# A minibinder on the helix and sheet edge of a DUF3168 protein

The surface this binder covered ran along a helix and across the edge of the neighbouring sheet, mixing hydrophobic side chains with acidic ones. It belonged to a DUF3168 domain-containing protein from Tenacibaculum soleae.

Target sequence: MFTEFSTQVNTDLRSVTNLTALLSKGVDGVRPLMAEAEDGDNLVVYRVKNNGLATKDYAQEWQLVVTCWATTYNTAVQIADAVIIGLLEYRKYRFVGGEPQFNEQGQIYTELIFNILK

Starting binder, 75 residues: QPSEIFRELVREAGGRFPLVERDGRPRLAVLRTPNPSGRYAMVLFLDENDRPRMEALNLDDPDDREFYEEIARAQ

The structures and binding outcomes here all came from computation, and none was measured.

At the start, the binder's first helix lay against target Tyr73, Asn74 and Phe102. Its third strand covered target Asp81, Ile84, Ile85, Leu88 and Glu89, while its fourth made a backbone hydrogen bond to target Gly98 and salt bridges to target Glu99. A script chose the substitutions, always in the binder, and each design was built on and compared with the best so far, the incumbent.

## 1. Positions 42 and 53

Changing Met42 to Trp and Arg53 to Tyr brought a large predicted loss, and the model could not place the binder reliably. Met42, on the third strand, had lain against target Asp81, Ile84 and Ile85, where a rigid indole may have been too bulky. Tyrosine also lacked the charge that had paired Arg53 with target Glu99. The starting design remained the incumbent.

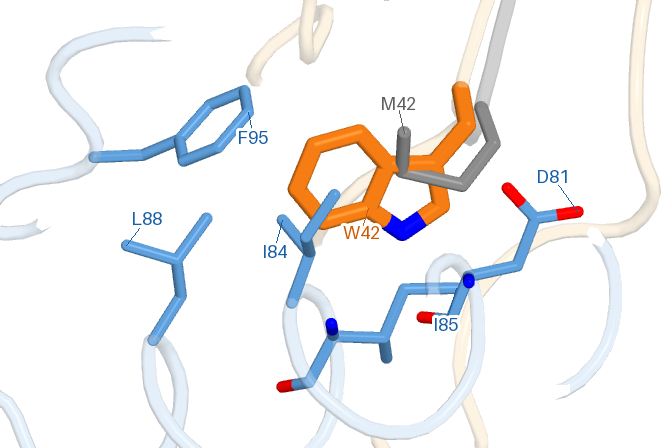
Met42 to Trp, overlaid on the earlier pose near target Asp81, Ile84 and Ile85, with the old side chain gray, the new one orange and target residues blue. Here and below, any dashes link polar atoms that lie close in one sampled model; the description keeps to bonds found in a majority of the models.

## 2. Positions 42, 52 and 54

Met42 to Val, Pro52 to Ala and Met54 to Phe were together predicted to strengthen binding, and all were carried forward. Phe54, on the fourth strand, kept the backbone bond to target Gly98 and the packing on Val77, Ala80 and Ile84. It left target Asp81 and reached Phe95, Pro100 and Thr110, plausibly filling the hydrophobic space between helix and sheet more completely.

Val42 still touched both target isoleucines, Ala52 only grazed target Pro100, and binder Ala56 met target Phe95. Binder Arg32 lost its hydrogen bond to target Asn74, and binder Arg39 its salt bridge to target Glu89. No substitution could take sole credit.

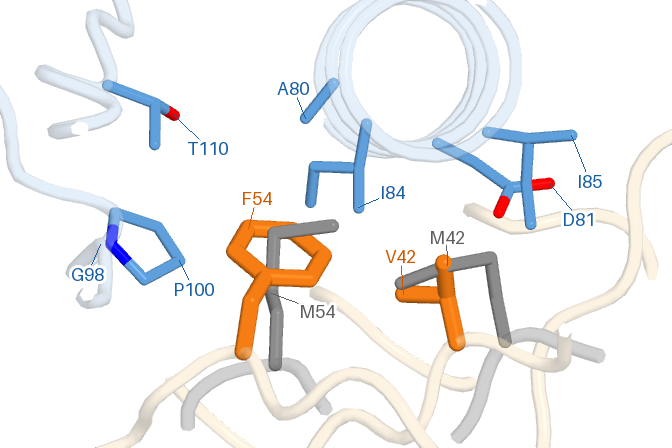
Met54 to Phe and Met42 to Val among target Ala80, Ile84, Ile85, Pro100 and Thr110.

## 3. Positions 46 and 67

With Leu46 to Val and Phe67 to Leu, the design scored below the incumbent. Neither position, on the third strand and second helix respectively, held a lasting contact with the target before or after. The contacts gave no explanation, though smaller side chains might have loosened the binder's own packing.

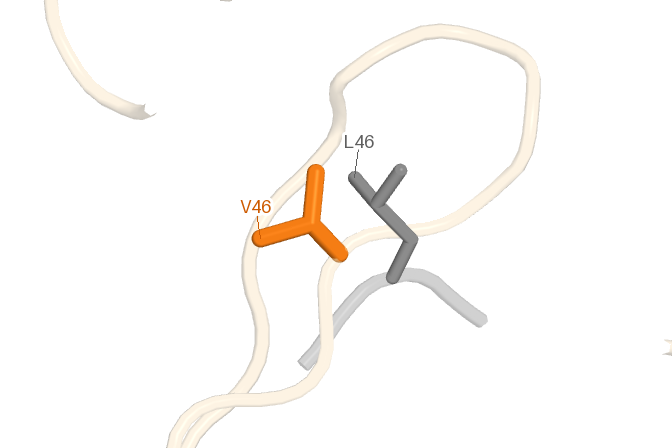
Leu46 to Val, with no target residue near enough to draw.

## 4. Positions 33, 42 and 51

Thr33 to Trp, Val42 to Lys and Arg51 to Tyr made the design far less likely to bind, by the model, which found no dependable pose. Val42 had rested on target Ile84 and Ile85, where burying a lysine's charge would probably be costly. Arg51 had supplied a salt bridge to target Glu99 that tyrosine could not, while Thr33, in a loop, had lacked a regular partner.

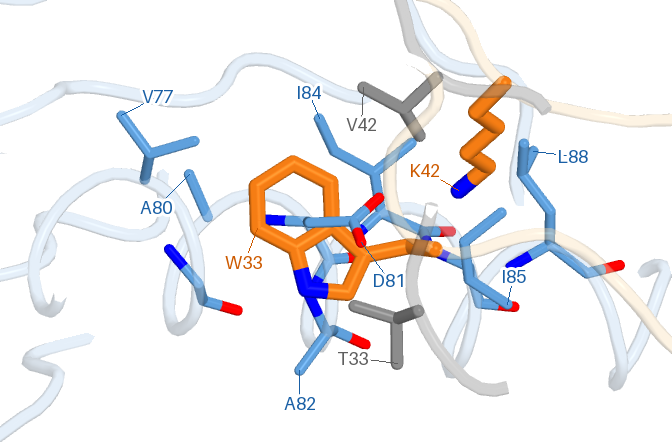
Thr33 to Trp and Val42 to Lys, overlaid on the earlier pose near target Asp81, Ile84 and Ile85.

## 5. Positions 33 and 42

Thr33 to Val with Val42 to Asn was predicted to weaken binding greatly, leaving the binder's placement uncertain. Asparagine is close to valine in size, but its amide needs hydrogen-bond partners that the side chains of target Ile84 and Ile85 cannot offer. That suggested a need for hydrophobicity at 42, although Thr33 had changed alongside both polar replacements.

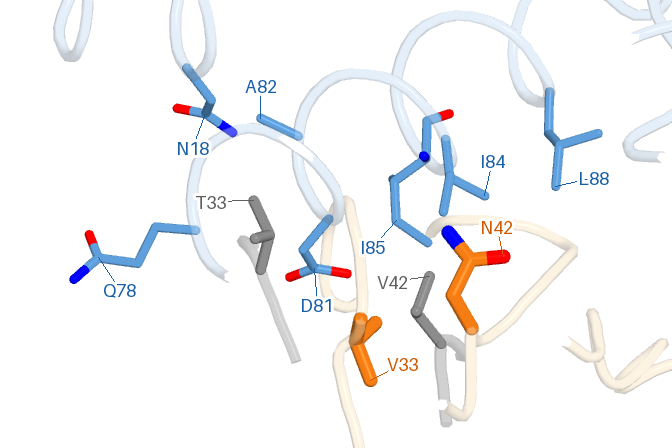
Val42 to Asn and Thr33 to Val, overlaid on the earlier pose near target Asp81, Ile84 and Ile85.

## 6. Positions 35, 40 and 41

A large predicted loss followed Asn35 to Lys, Tyr40 to Ile and Ala41 to Met, with no trustworthy complex to inspect. Tyr40, on the third strand, had covered target Leu88 and Glu89, and a shorter, branched isoleucine may not have spanned them. Ala41 had only brushed target Ile85, and Asn35 had made no persistent contact.

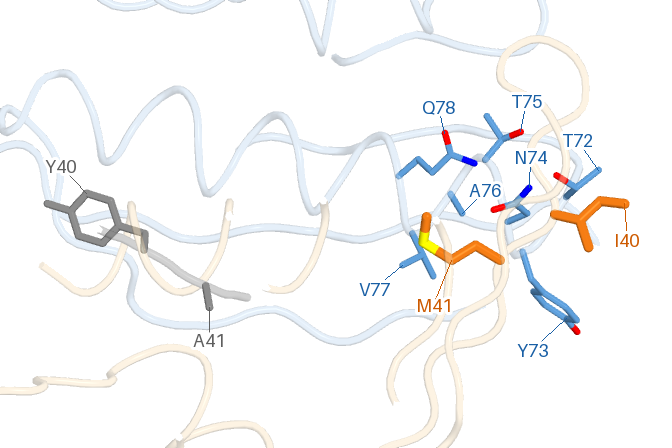
Tyr40 to Ile and Ala41 to Met, overlaid on the earlier pose, with target Tyr73, Asn74 and Val77 among the residues drawn.

## 7. Positions 9 and 53

The design carrying Leu9 to Val and Arg53 to Ser scored far above the incumbent and replaced it. In the first helix, Leu9 had touched target Tyr73 and Val77, whereas Val9 touched only Val77. Arg53 had already lost its salt bridge and merely skimmed target Gly98; Ser53 lay lightly along Gly98, Glu99 and Pro100. Binder Ala52 now packed against target Pro100. Smaller side chains may have let the binder settle closer, but these modest shifts hardly accounted for so large a gain.

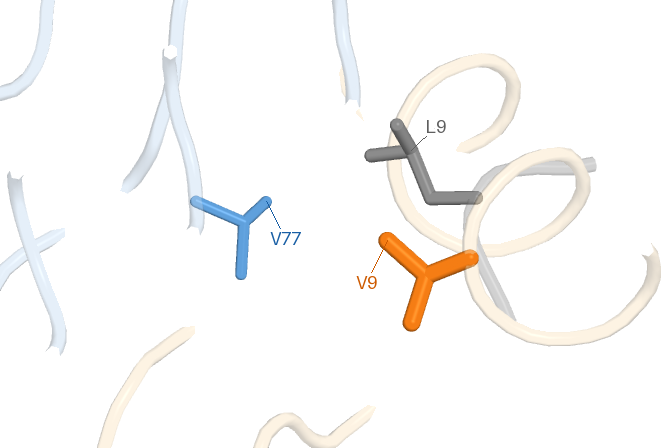
Leu9 to Val beside target Val77, with the old binder overlaid on the new pose.

## 8. Positions 4 and 52

Glu4 to Arg and Ala52 to Val were predicted to weaken binding sharply. Glu4, in the first helix, had only grazed target Tyr73 and Phe102, while Arg4 packed on Tyr73. Val52 met target Pro100, as alanine had. The contacts did not explain the loss, although a branched side chain might have fitted awkwardly against the proline ring.

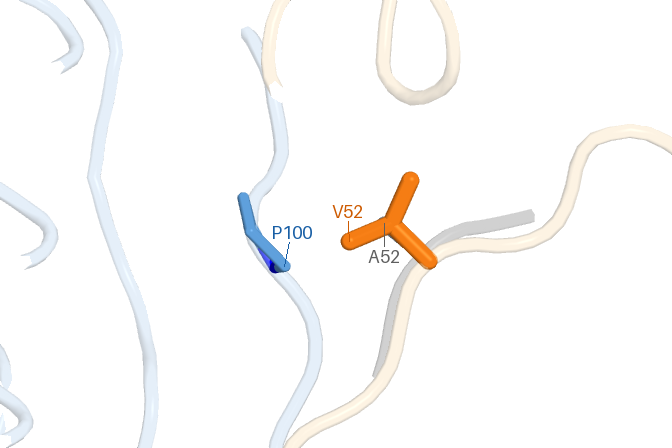
Ala52 to Val against target Pro100.

## 9. Positions 18 and 35

Pro18 to Ala and Asn35 to Ser gave a predicted gain and entered the incumbent. Position 18 stayed away from the target. Where Asn35 had found no stable partner, Ser35 lay against target Ile85 and Glu89 and hydrogen-bonded to the latter. Binder Ser37 also bonded to that glutamate, through both backbone and side chain, and binder Pro2 reached target Phe102. Binder Arg39 gave up its backbone bond to target Glu89 and its packing on Arg91.

Small hydroxyl side chains can bring a loop close around a carboxylate, which may explain the gain, though Ala18 could also have contributed.

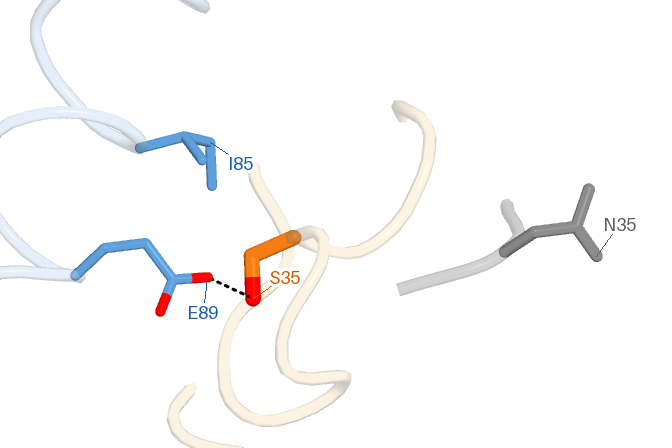
Asn35 to Ser beside target Ile85 and Glu89, with the old binder overlaid on the new pose.

## 10. Positions 4 and 10

By the model, Glu4 to Arg with Val10 to Lys was less likely to bind. In this incumbent, Glu4 packed on target Tyr73 and hydrogen-bonded to it; Arg4 lay on target Phe102 instead. Position 10 had no consistent contact in either form. The first helix appeared to shift, as binder Val9 and Glu12 gained target Tyr73 while Ile5 lost it, and binder Pro2 left target Phe102.

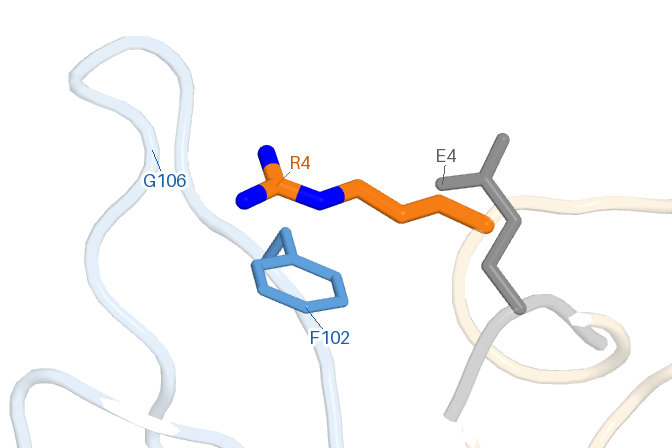
Glu4 to Arg near target Phe102 and Gly106, with the old binder overlaid on the new pose.

## 11. Positions 4 and 55

Pairing Glu4 to Arg with Glu55 to Ala produced a large predicted loss. Arg4 kept no hold on the target, and Ala55, like the glutamate, scarcely reached target Phe95. Binder Ile5 lost target Pro100 and Phe102, and the salt bridge from binder Arg51 to target Glu99 disappeared. Arginine at 4 had now accompanied a loss with each of its partners, which cast suspicion on it without isolating it.

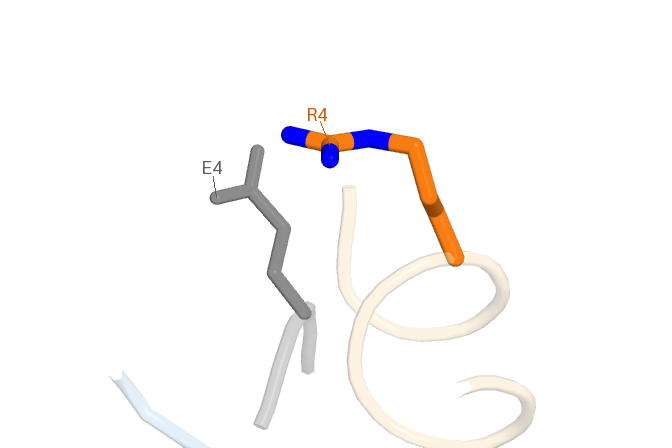
Glu4 to Arg, with the old binder overlaid on the new pose and no target residue within drawing range.

## 12. Positions 1 and 4

Gln1 to Met and Glu4 to Trp scored far below the incumbent. Gln1 had brushed target Phe102 and Glu4 had bonded to target Tyr73, but neither replacement found a lasting contact. Binder Pro2 also lost target Phe102, and binder Ile5 lost target Tyr73 and Pro100. Extra hydrophobic bulk apparently did not help seat this helix, even beside aromatic target residues.

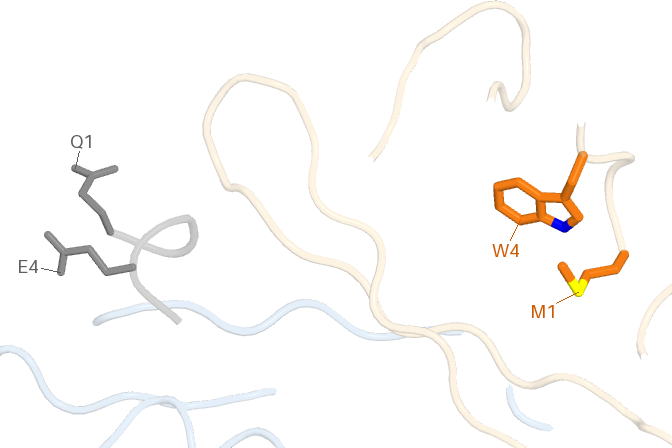
Glu4 to Trp and Gln1 to Met, with the old binder overlaid on the new pose and no target residue nearby.

## 13. Positions 2, 8 and 32

The combination of Pro2 to Ser, Glu8 to Lys and Arg32 to Lys was predicted to weaken binding markedly. Ser2 only skimmed target Phe102, on which proline had packed. Lys8 kept target Tyr73 but lost Asn74. In the loop, Lys32 preserved the salt bridge to target Asp81 without arginine's packing on Val77, and binder Ser37 lost its backbone bond to target Glu89. Several small losses may have added up despite the surviving charge pair.

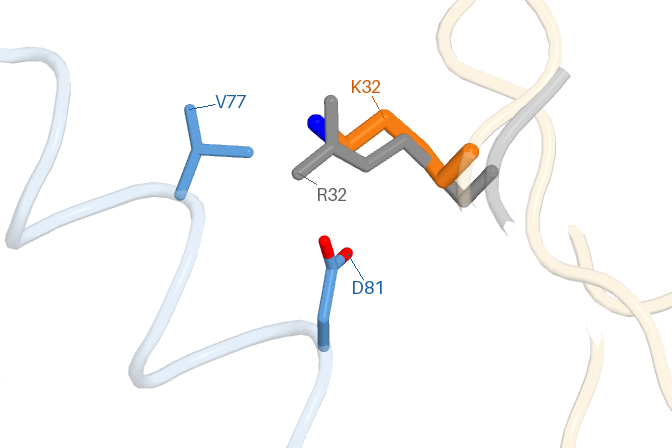
Arg32 to Lys beside target Val77 and Asp81.

## 14. Positions 35, 53 and 54

Restoring three starting residues, with Ser35 to Asn, Ser53 to Arg and Phe54 to Met, caused a large predicted loss. Asn35 fell away from the target, and binder Ser37 lost its bonds to target Glu89. Met54 retained the backbone bond to target Gly98 but missed Val77, Phe95 and Thr110. Arg53 did form a salt bridge with target Glu99, which seemingly could not make up for the poorer packing and lost hydrogen bonds.

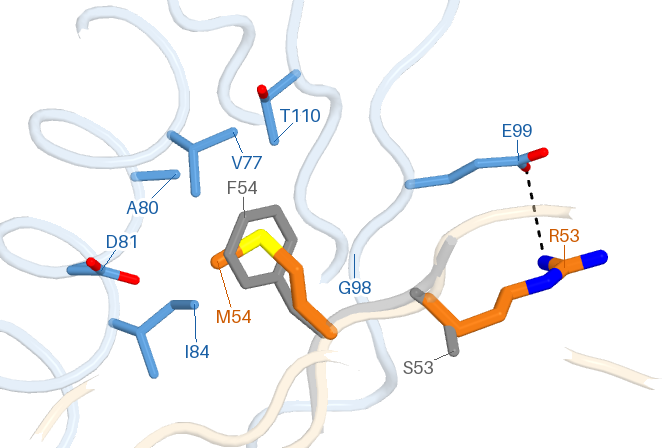
Phe54 to Met and Ser53 to Arg among target Val77, Ala80, Ile84, Gly98 and Glu99.

## 15. Positions 8, 54 and 55

Glu8 to Asp, Phe54 to Thr and Glu55 to Arg left the design much less likely to bind, by the model. Thr54 kept the backbone bond to target Gly98 but packed only on Phe95, probably leaving the space between helix and sheet underfilled. The shorter Asp8 retained target Asn74 and lost Tyr73. Arg55 remained as marginal to target Phe95 as glutamate had been.

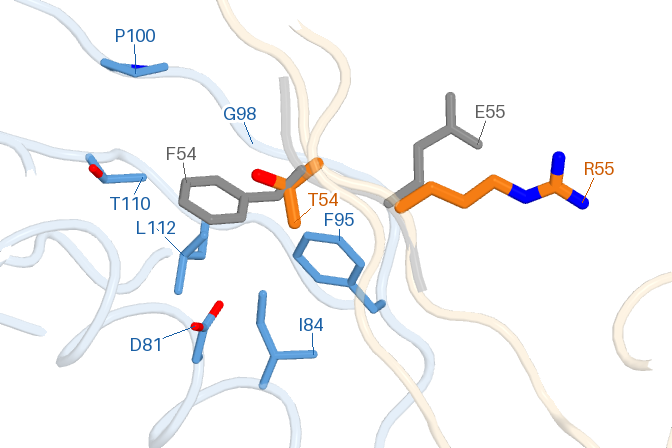
Phe54 to Thr and Glu55 to Arg near target Ile84, Phe95, Gly98 and Pro100.

## 16. Positions 2, 54 and 55

With Pro2 to Arg, Phe54 to Leu and Glu55 to Gln, the design fell far below the incumbent in the predictions. Arg2 still packed on target Phe102, and Gln55 still hardly met target Phe95. Leu54 kept the backbone bond and target Ile84, Phe95 and Pro100, but missed Val77, Ala80 and Thr110. Hydrophobicity alone thus seemed insufficient at 54, since neither leucine nor methionine matched the ring's reach.

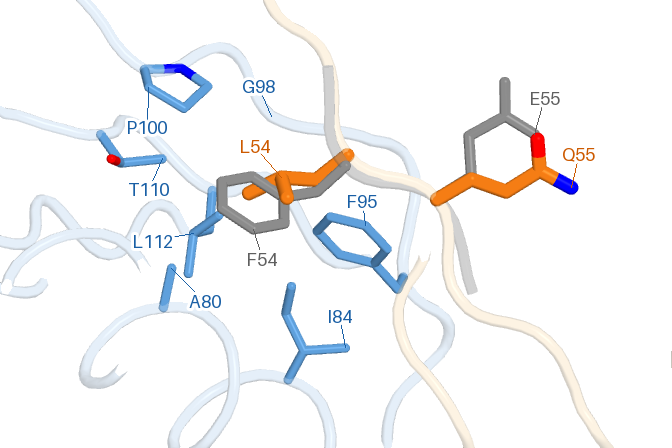
Phe54 to Leu and Glu55 to Gln among target Ala80, Ile84, Phe95, Pro100 and Thr110.

## 17. Positions 5 and 8

Ile5 to Arg and Glu8 to Phe were predicted to weaken binding substantially. Ile5 had nestled among target Tyr73, Pro100 and Phe102, and Glu8 had lain on target Tyr73 and Asn74. Neither replacement held on, and binder Pro2, Glu4 and Val9 lost their packing too. A charge facing that cluster of rings may have pushed the first helix away, though the phenylalanine could have shared the blame.

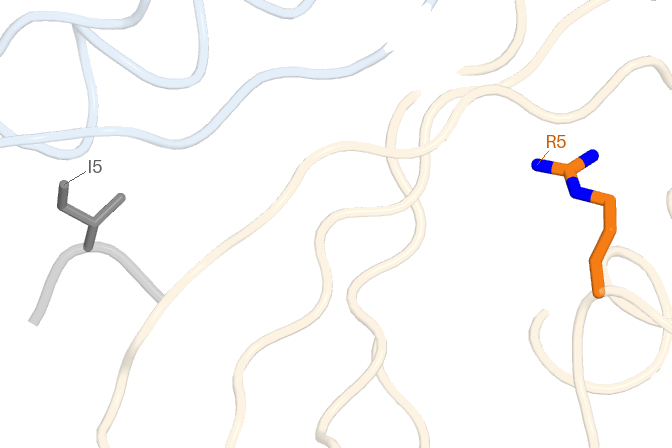
Ile5 to Arg, with the old binder overlaid on the new pose and no target residue close enough to show.

## 18. Positions 12, 40 and 56

A large predicted loss came with Glu12 to Gln, Tyr40 to Lys and Ala56 to Val, and the model settled on no reliable arrangement. Glu12 had only grazed target Asn74. Lys40 might have paired with target Glu89, but it removed the ring covering Leu88 and put positive charge near Arg91. Valine may also have crowded target Phe95, where Ala56 had fitted.

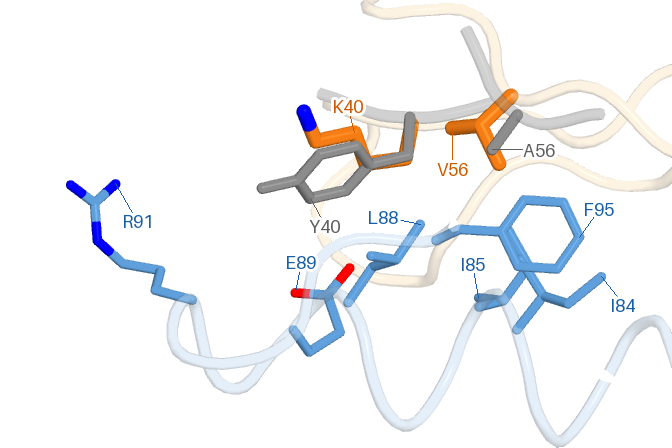
Ala56 to Val and Tyr40 to Lys, overlaid on the earlier pose near target Leu88, Glu89, Arg91 and Phe95.

## 19. Positions 51 and 52

Arg51 to Lys with Ala52 to Gly scored below the incumbent. Lys51 maintained the salt bridge to target Glu99, but Gly52 only skimmed target Pro100. Binder Pro2, Glu4 and Ile5 also lost packing, despite new contacts from binder Glu8, Val9 and Leu44. Removing alanine's methyl group may have cost both a snug fit and some strand rigidity.

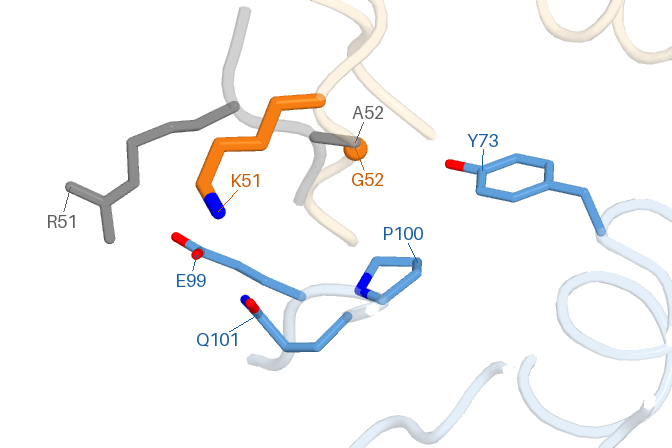
Ala52 to Gly and Arg51 to Lys near target Tyr73, Glu99 and Pro100.

## What this target wanted from a binder

The best design was the ninth, which scored far above the start and had a confidently predicted interface. It carried Leu9 to Val, Pro18 to Ala, Asn35 to Ser, Met42 to Val, Pro52 to Ala, Arg53 to Ser and Met54 to Phe.

Final binder: QPSEIFREVVREAGGRFALVERDGRPRLAVLRTPSPSGRYAVVLFLDENDRASFEALNLDDPDDREFYEEIARAQ

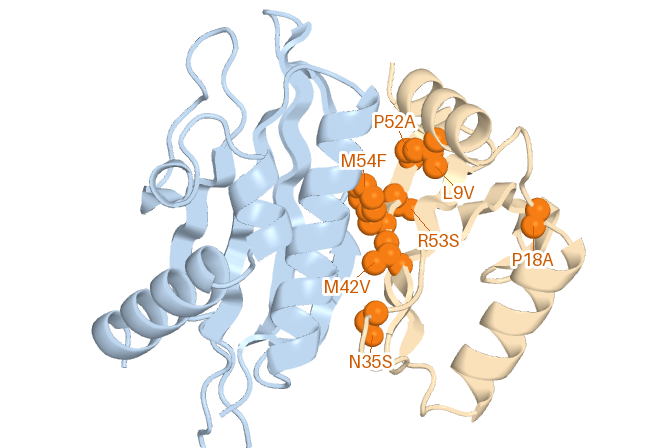
The whole final complex, with the target pale blue, the binder pale orange and side chains that differ from the start as orange spheres.

Because substitutions always came in groups, preferences at single positions remained inferences. At the centre, the predictions favored an aromatic ring at binder position 54, filling the space between the target's helix and sheet while its backbone bonded to target Gly98. Around it they favored compact residues: Val42 on target Ile84 and Ile85, Ala52 on target Pro100, Ala56 on target Phe95, and serine at 53.

On one flank, they favored binder Pro2, Ile5 and Val9 against target Phe102, Tyr73, Pro100 and Val77, with binder Glu4 and Glu8 alongside the tyrosine. On the other, they favored binder Tyr40 over target Leu88, and small hydrogen-bond donors, Ser35 and Ser37, around target Glu89. Binder Arg32 and Arg51 supplied positive charge for target Asp81 and Glu99.

The predictions disfavored designs with a bulky or polar residue at binder position 42, a charge at 5, arginine or tryptophan at 4, or no ring at 40 or 54. They also gave no support to sacrificing close packing for an extra salt bridge.